The starting design is a 113-residue nanobody modelled against a HicB family antitoxin from Alphaproteobacteria, part of a type II toxin-antitoxin system. Residues are numbered sequentially along each chain, not by an antibody scheme.

Target: MIKYRVKLEPDDNDTVLVTAPDFPGVITFGDTREEALHHAVGAFREMIAAKIHNKEPIPAPSKIKKGEPFIVLPLQTEMKVRLYQSMMDKGVRKAELARRMKLHRQEVERILDFHQSTSLNKIESAFAALGQSLQIEVTETV

Starting nanobody: DVQLQASGGGSVQAGGSLRLSCVASQNISSIQLLGWYRQVPGSQRERVALIAGPLISYAGSVEGRFTISRDNAKNSIYLQMNNLKPEDSAVYYCRAASLSDYWGQGTQVTVSS

Folding the sequences together gives this model.
């Protein structure tokens, strides 16, 4: 699970602004706290996509203090983030990953594209090409 | 430092239209939040319209009459204001925010009965 803490502040006229202390450039809004948090997930996804496009590291989340608001990345978004991080850690670029998976480079670009839904089988195959496997843990909701 | 130049204000009769423009001194394609606010002397500045990625939001008082847009190639933000009312009279400010928060100098809109 990847969580990012956020800061919620009312704007001048009841708009709730969202900023992300750990991820500079993430900013969005909503008409309620709940709407603002919902929109923040999308804002994180777009900024992460920009980091991947520019071949930059994704900022790591800091520890969340008791009572701090936060967002949780959707599972498919988290898996793509972790795939990109593993590629960076191992020095494996998109073209080399495509070669290992016997795919065209364009298909690997779609795997890392947050506007595309990627099958679990394809994500597992991408991690296997990096010498890794996914482990699933189911936890109780709080 | 991003400079924002707002223009397109003026005087118009009720029911008329105006188009506000805001030109940025730097590339706006990566800016997370863009918008228009307005202020009447003695009141707080109020949100008129915001863009954040694919999201667009309008104040209830202008929804259906105003349209915000952007043109990344021209580093510009626009506010098309239709069916103007005297209550729309204000100084209109553009805003660009991400790592830092930038405001235009304002452009006066005056709507007469």
């Amino acid at each position: 699970m990847i969580k990012y803490r956020v800061k919620l502040e009312p704007d001048d006229n009841d708009t709730v602004l969202v900023t992300a202390p750990d991820f500079p450039g993430v900013i969005t809004f909503g008409d309620t706290r709940e709407e603002a948090l919902h929109h923040a997930v999308g804002a994180f996804r777009e900024m992460i996509a920009a980091k991947i496009h520019n071949k930059e590291p994704i900022p790591a989340p800091s520890k969340i203090k008791k009572g701090e608001p936060f967002i949780v990345l959707p599972l498919q978004t988290e898996m793509k983030v972790r795939l990109y991080q593993s590629m960076m850690d191992k020095g494996v670029r998109k073209a080399e990953l495509a070669r290992r998976m016997k795919l065209h480079r364009q298909e690997v670009e779609r795997i890392l594209d947050f506007h595309q839904s990627t099958s679990l089988n394809k994500i597992e195959s991408a991690f296997a090409a990096l010498g890794q496997s996914l482990q699933i843990e189911v936890t109780e909701t709080v | 430092d991003v400079q924002l130049q707002a223009s397109g204000g003026g005087s118009v009769q009720a029911g008329g239209s105006l188009r506000l423009s805001c030109v940025a001194s730097q590339n706006i394609s990566s800016i997370q939040l863009l918008g228009w606010y307005r202020q009447v002397p003695g009141s707080q500045r109020e949100r008129v319209a915001l863009i954040a990625g694919p999201l667009i939001s309008y104040a209830g008082s202008v929804e259906g009459r105003f349209t915000i847009s952007r043109d990344n190639a021209k580093n510009s933000i626009y506010l098309q204001m239709n069916n103007l009312k005297p209550e729309d009279s204000a100084v209109y400010y553009c805003r660009a925010a991400s790592l830092s928060d930038y405001w235009g100098q304002g452009t006066q809109v005056t709507v007469s009965s």

The nanobody sits against the target's β-strands and the loops beside them. From CDR1, Gln32 hydrogen-bonds to the backbone of target Gly25 and lies against target Ile27 and Met47, while Leu33 touches target Ile27 and Phe29. The CDR2 residues Leu50, Ala52 and Ser57 gather around that same phenylalanine, and Leu55 reaches target His39. Framework Arg47 forms a hydrogen bond with target Thr15 and a salt bridge with target Asp31, and Leu99 in CDR3 rests on target Pro24.

The structures and effects on binding described here all come from a prediction model, so they are plausible guesses and not measurements. Each variant makes replacements in the nanobody and is compared with its parent, the best design up to that point.

The first variant combines Ala52→Leu in CDR2 with Ser100→Gly in CDR3, and it outperforms the starting design in silico. Where alanine reaches only target Phe29, leucine lies across Ile27, Thr28 and Phe29. Position 100 has no steady contact before or after, so the wider hydrophobic cover at 52 is the likelier cause, although the two are not tested separately.

The surrounding contacts shift as well. The nanobody's Leu33 trades target Phe29 for Leu17, and its Tyr37 now packs against and hydrogen-bonds to target Glu9. Gln32 leaves target Met47, and Leu55 leaves target His39. This variant becomes the parent.

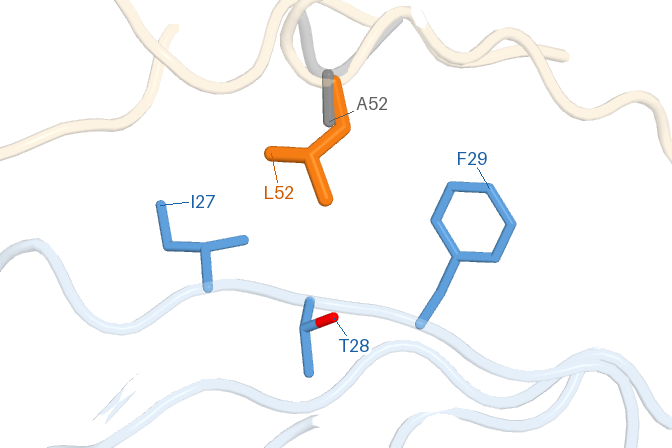
Ala52→Leu beside target Ile27, Thr28 and Phe29, with the old side chain in gray, the new one in orange and target residues in blue. In every panel, a dashed line is a polar contact in that particular model; the text counts only contacts that most of the models share.

With Ala59→Asn in CDR2, predicted binding is reduced. The alanine only grazes target Asp11 and Asp12, and asparagine is just as loosely associated with Asp12 and Asn13. Meanwhile the nanobody's Ser61 loses its hydrogen bond to target Asp12, Leu50 comes off target Phe29, and Gln32 stops packing against target Gly25. The larger side chain seems to unsettle its neighbours without finding a firm partner of its own.

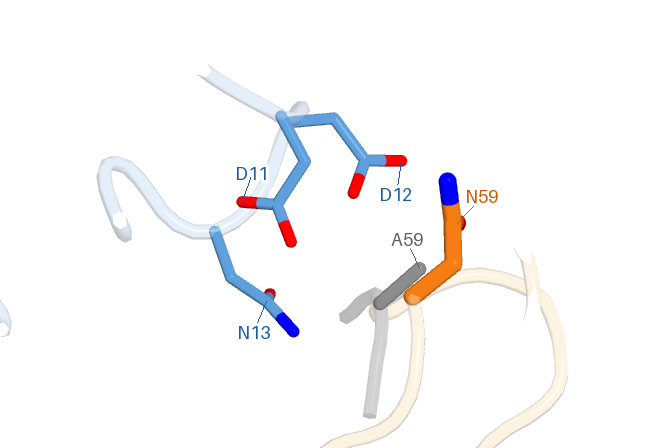
Ala59→Asn near target Asp11, Asp12 and Asn13.

Next come Leu52→Phe, Leu55→Tyr and Tyr58→Lys in CDR2, together with Leu99→Val in CDR3. The predicted effect is strongly negative, and the model cannot place the nanobody with confidence. In the parent, Leu52 and Leu55 both touch target Phe29, Tyr58 brushes target Asp11, and Leu99 leans on target Pro24. Two new aromatic rings might crowd the space around Phe29, but any of the four replacements could be responsible.

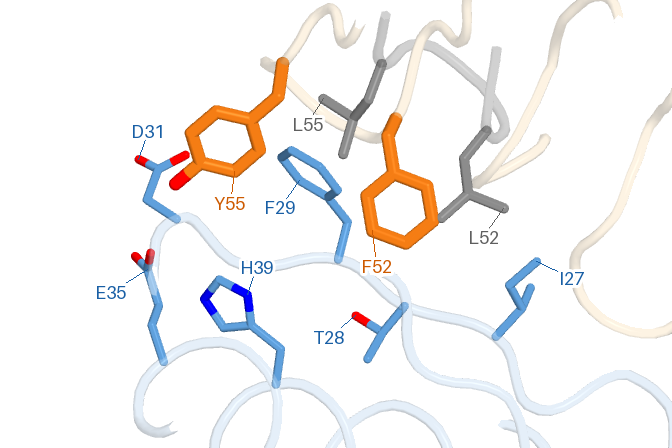
Leu52→Phe and Leu55→Tyr, shown with target residues including Ile27, Thr28, Phe29 and His39.

Pairing Leu52→Ala with Leu99→Gly gives a variant that ranks worse than the parent. Position 52 shrinks back to touching only target Phe29, and Gly99 barely reaches target Pro24 and Gly25. CDR1 adjusts too: Leu33 loses target Leu17, while Gln32 gives up its bond to Gly25 and its packing on Ile27 for hydrogen bonds to the backbone of target Ile27 and Ala43 and a contact with Met47. The result fits a useful role for Leu52, though the loss of Leu99 may also count.

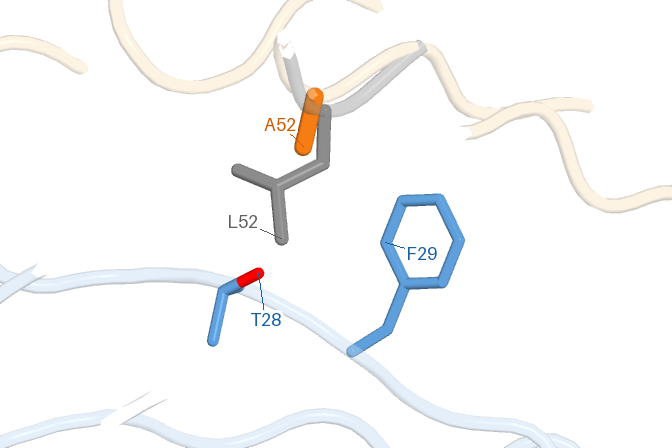
Leu52→Ala next to target Thr28 and Phe29.

Leu33→Ile, alone in CDR1, is predicted to be highly deleterious. Leucine here lies against target Leu17 and Ile27, and with isoleucine no reliable binding pose emerges. The two side chains have the same size and similar hydrophobicity, which points to shape. Isoleucine branches at the β-carbon, right next to the backbone, and that may spoil either the local conformation or the fit against the target's strands.

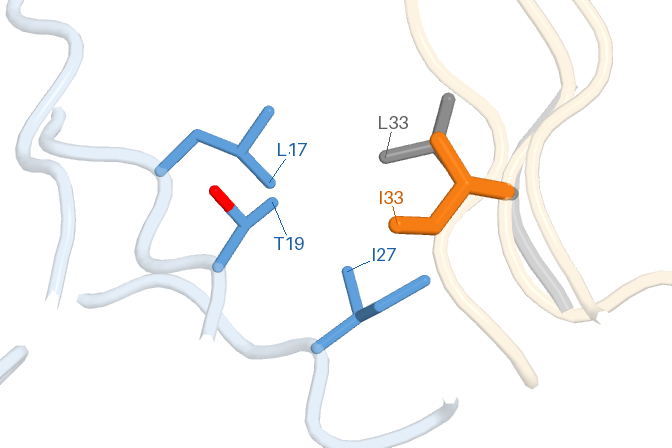
Leu33→Ile overlaid on the parent's pose, with target Leu17, Thr19 and Ile27.

The CDR2 replacement Ser57→Gly underperforms in silico by a wide margin. Serine sits against target Phe29, whereas the glycine variant has no dependable placement on the target. Glycine removes the side chain and gives the backbone more freedom, so the cost may come from the lost contact, a looser CDR2, or both.

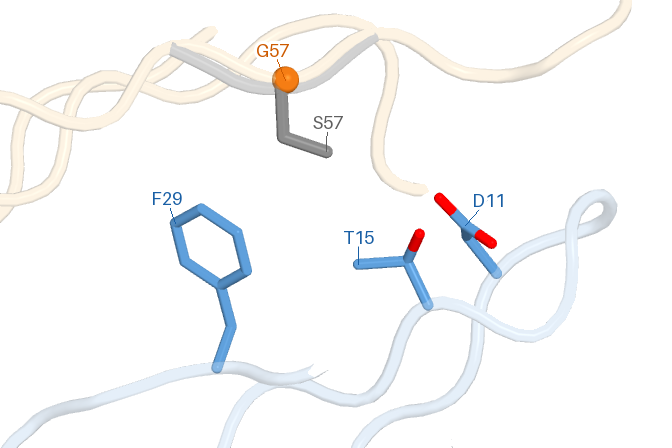
Ser57→Gly overlaid on the parent's pose, with target Asp11, Thr15 and Phe29.

Back in CDR1, Gln32→Met ranks far worse than the parent. Glutamine packs against target Gly25 and Ile27 and hydrogen-bonds to the Gly25 backbone. Methionine has a similar length but cannot donate a hydrogen bond from its side chain, and the modelled complex becomes uncertain. An exposed backbone carbonyl needs a donor when it is shielded from water, which suggests that the polar tip matters here.

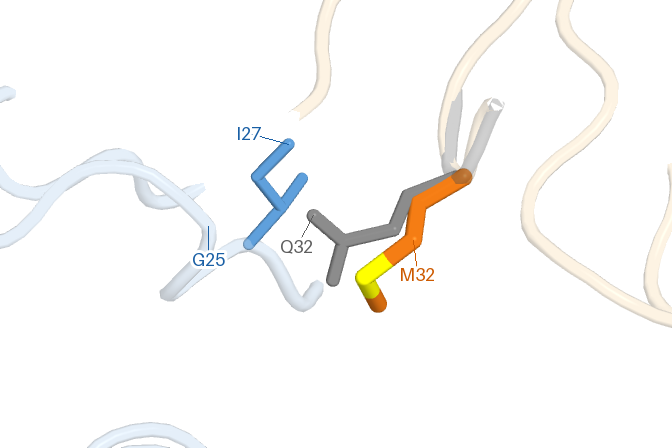
Gln32→Met beside target Gly25 and Ile27.

Ala97→Met in CDR3 improves predicted binding. Alanine scarcely reaches target Ile27, but methionine settles against both Ile27 and Thr19. Its long, flexible, nonpolar side chain appears to fill space over the strands that alanine leaves open. Because this is the only replacement, the gain can be assigned to it, and Met97 is carried into the new parent.

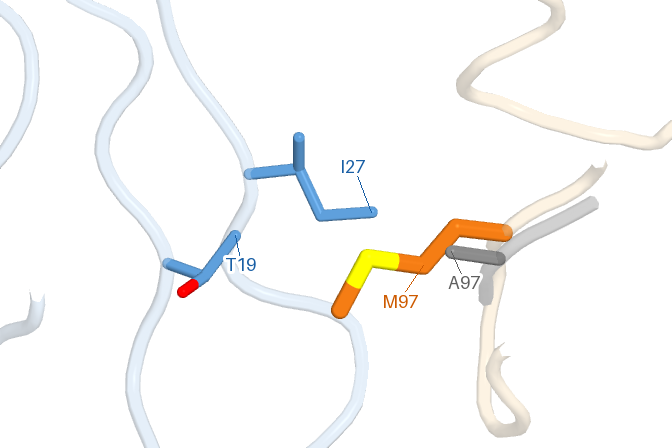
Ala97→Met with target Thr19 and Ile27.

For Leu52→Glu together with Ser57→Ile, the predicted effect is large and negative. Both original residues contact target Phe29, with Leu52 also covering Ile27 and Thr28, and the variant yields no trustworthy pose. Glutamate would bring a charge onto a largely nonpolar patch, while isoleucine would add branched bulk where a small serine fits. Either could explain the result.

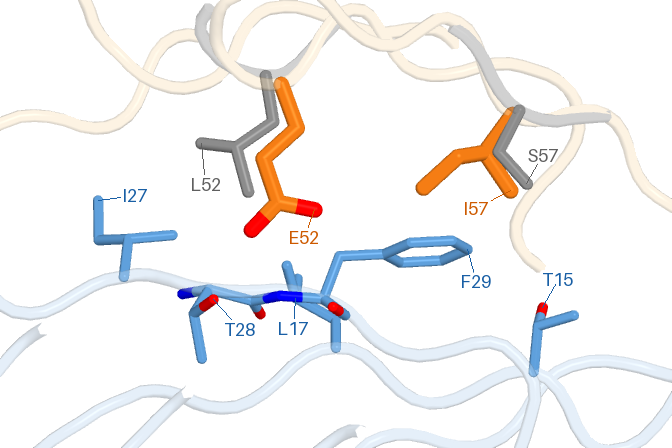
Leu52→Glu and Ser57→Ile overlaid on the parent's pose, with target Thr15, Leu17, Ile27, Thr28 and Phe29.

Another CDR2 pair, Leu52→Ile and Ala59→Leu, sharply reduces predicted binding. The model finds no convincing arrangement, so there are no new contacts to inspect. Isoleucine may not reproduce leucine's reach along target Ile27, Thr28 and Phe29. Equally, leucine may be too large beside target Asp11 and Asp12, where asparagine has already fared worse than alanine.

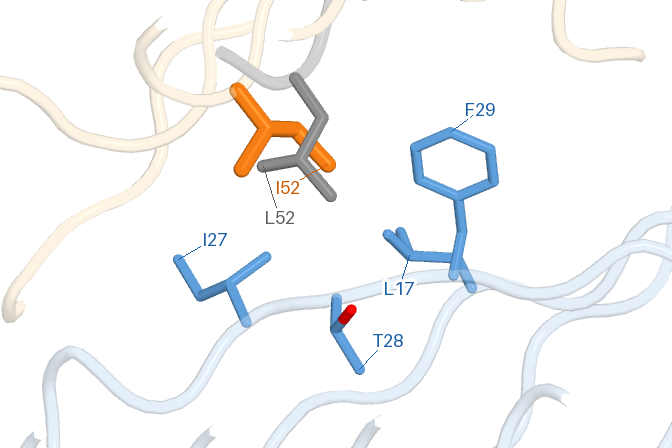
Ser-flanked strand aside, this view shows Leu52→Ile with target Leu17, Ile27, Thr28 and Phe29.

Ser98→Gly in CDR3 is predicted to be neutral. Serine makes only glancing contact with target Gly25 and Ile27, while glycine forms a backbone-to-backbone hydrogen bond with Gly25. The new bond brings no clear gain, perhaps because added flexibility offsets it. The parent keeps its serine.

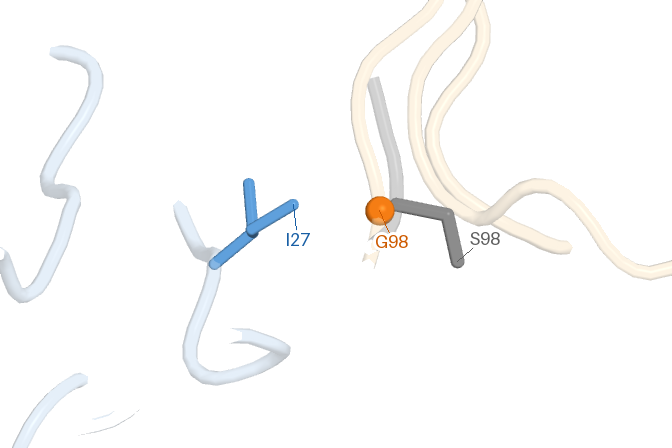
Ser98→Gly near target Ile27.

A variant carrying Leu52→Ile and Tyr58→Phe in CDR2, plus Arg95→His and Met97→Phe in CDR3, strongly underperforms in silico. Its position on the target is unresolved. In the parent, Arg95 forms a salt bridge with target Glu9, which the shorter, mostly uncharged histidine is unlikely to maintain. The packing of Leu52 and Met97 around target Ile27 is altered at the same time, and Tyr58 loses its hydroxyl near target Asp11, so no single cause stands out.

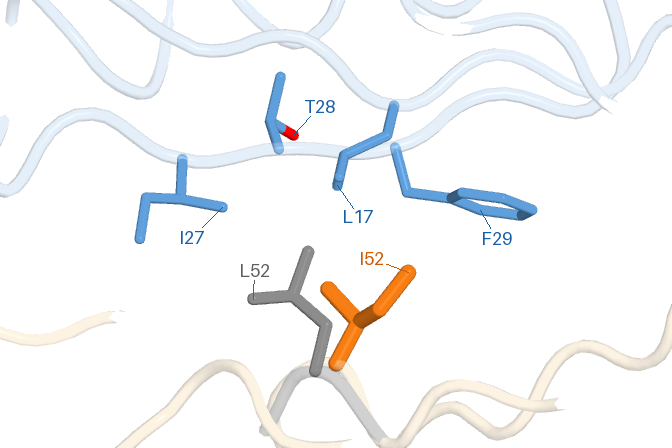
Leu52→Ile overlaid on the parent's pose, with target Leu17, Ile27, Thr28 and Phe29.

Combining Gln32→Met, Ala59→Lys, Arg95→Phe and Met97→Trp is predicted to be very deleterious. Again the model offers no firm pose. Methionine at 32 is damaging by itself and may be enough to account for this. The variant also removes the charge that pairs with target Glu9 and puts a bulky ring where Met97 meets target Thr19 and Ile27. Any benefit of a lysine near target Asp11 and Asp12 is impossible to judge in this company.

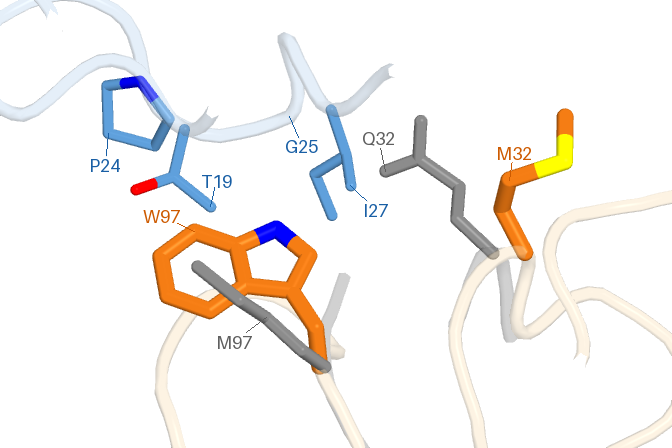
Met97→Trp and Gln32→Met overlaid on the parent's pose, with target Thr19, Pro24, Gly25 and Ile27.

Three CDR1 replacements, Ile31→Phe, Gln32→Lys and Leu33→Phe, join Ser98→Gly in a variant that ranks better than the parent. Lysine keeps the hydrogen bond to the backbone of target Gly25 and the packing on Ile27, consistent with a need for a long side chain ending in a donor. Phe33 touches target Leu17 and Ile27 as leucine does, offering a broader surface without β-branching. Gly98 again bonds to the Gly25 backbone, and position 31 has no steady contact with either side chain.

The contacts change too little to show which replacement supplies the gain, and Ser98→Gly on its own is neutral. All four pass into the new parent.

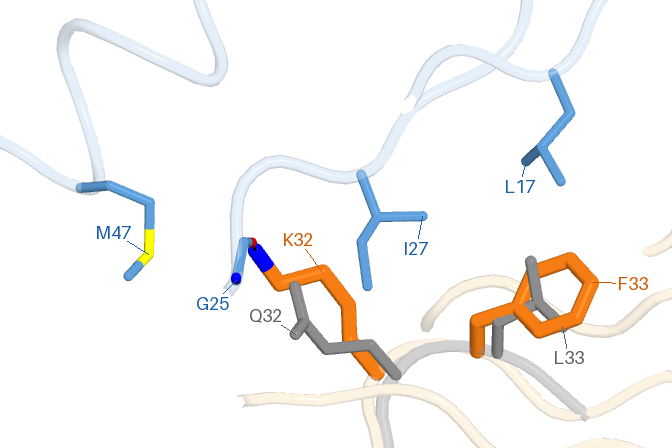
Gln32→Lys and Leu33→Phe with target Leu17, Gly25, Ile27 and Met47.

With Lys32→Val, predicted binding is greatly reduced. Valine still touches target Ile27, but the hydrogen bond to the backbone of target Gly25 is gone. Glutamine and lysine can both donate that bond, while methionine and valine cannot, so the simplest reading is that hydrophobic contact alone is not enough at this position.

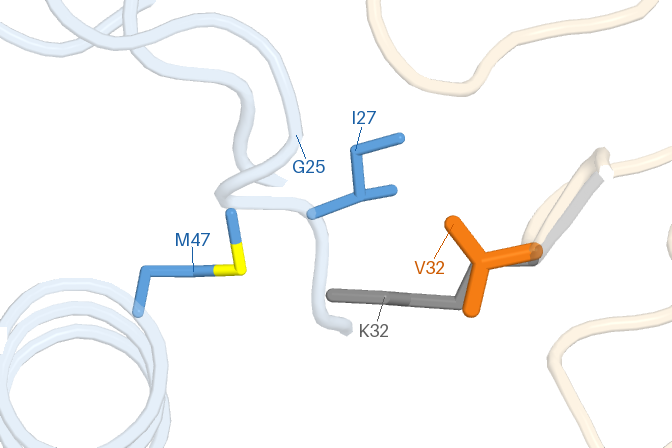
Lys32→Val with target Gly25, Ile27 and Met47.

Leu55→Asn in CDR2, made together with Arg95→Phe in CDR3, ranks much worse and leaves the binding mode uncertain. A polar side chain replaces the leucine resting on target Phe29, and a nonpolar one replaces the arginine paired with target Glu9. Each looks like a chemical mismatch, but their shares cannot be separated.

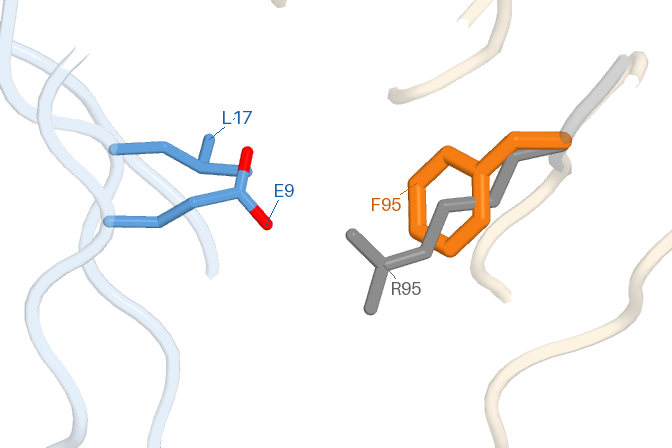
Arg95→Phe overlaid on the parent's pose, with target Glu9 and Leu17.

The best design overall carries Ile31→Phe, Gln32→Lys, Leu33→Phe, Ala52→Leu, Ala97→Met, Ser98→Gly and Ser100→Gly. It ranks far better than the starting nanobody, and its interface is predicted with confidence.

Final nanobody: DVQLQASGGGSVQAGGSLRLSCVASQNISSFKFLGWYRQVPGSQRERVALILGPLISYAGSVEGRFTISRDNAKNSIYLQMNNLKPEDSAVYYCRAMGLGDYWGQGTQVTVSS

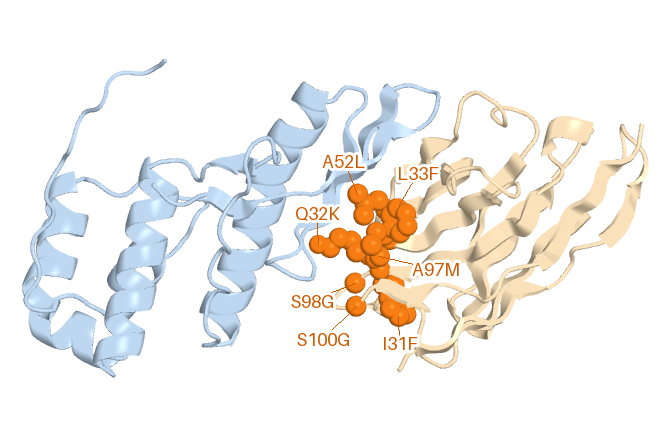
The whole final complex, with the target in pale blue, the nanobody in pale orange and the side chains that differ from the start as orange spheres.

The predictions favor a binder that covers the target's exposed strand surface with well-fitted, mostly nonpolar side chains. Leucine at 52 spans target Ile27, Thr28 and Phe29, with Leu50, Leu55 and Ser57 completing the group around Phe29. Phenylalanine or leucine at 33 covers target Leu17 and Ile27, and methionine at 97 extends the patch to target Thr19.

Around that patch, the modelled interface relies on polar partners. Position 32 favors a long hydrogen-bond donor, lysine or glutamine, for the backbone of target Gly25, which Gly98 also bonds to. On the acidic side, the nanobody's Arg95 and Tyr37 engage target Glu9, Arg47 forms salt bridges with target Glu9 and Asp11, and Gly60 and Ser61 hydrogen-bond to target Asp12.

The clearest things to avoid, each predicted to be harmful on its own, are methionine or valine at 32, isoleucine at 33, glycine at 57 and asparagine at 59. Replacing Leu52 or Arg95, or putting an aromatic ring at 97, also fares poorly, though only ever alongside other replacements, so those warnings are less certain.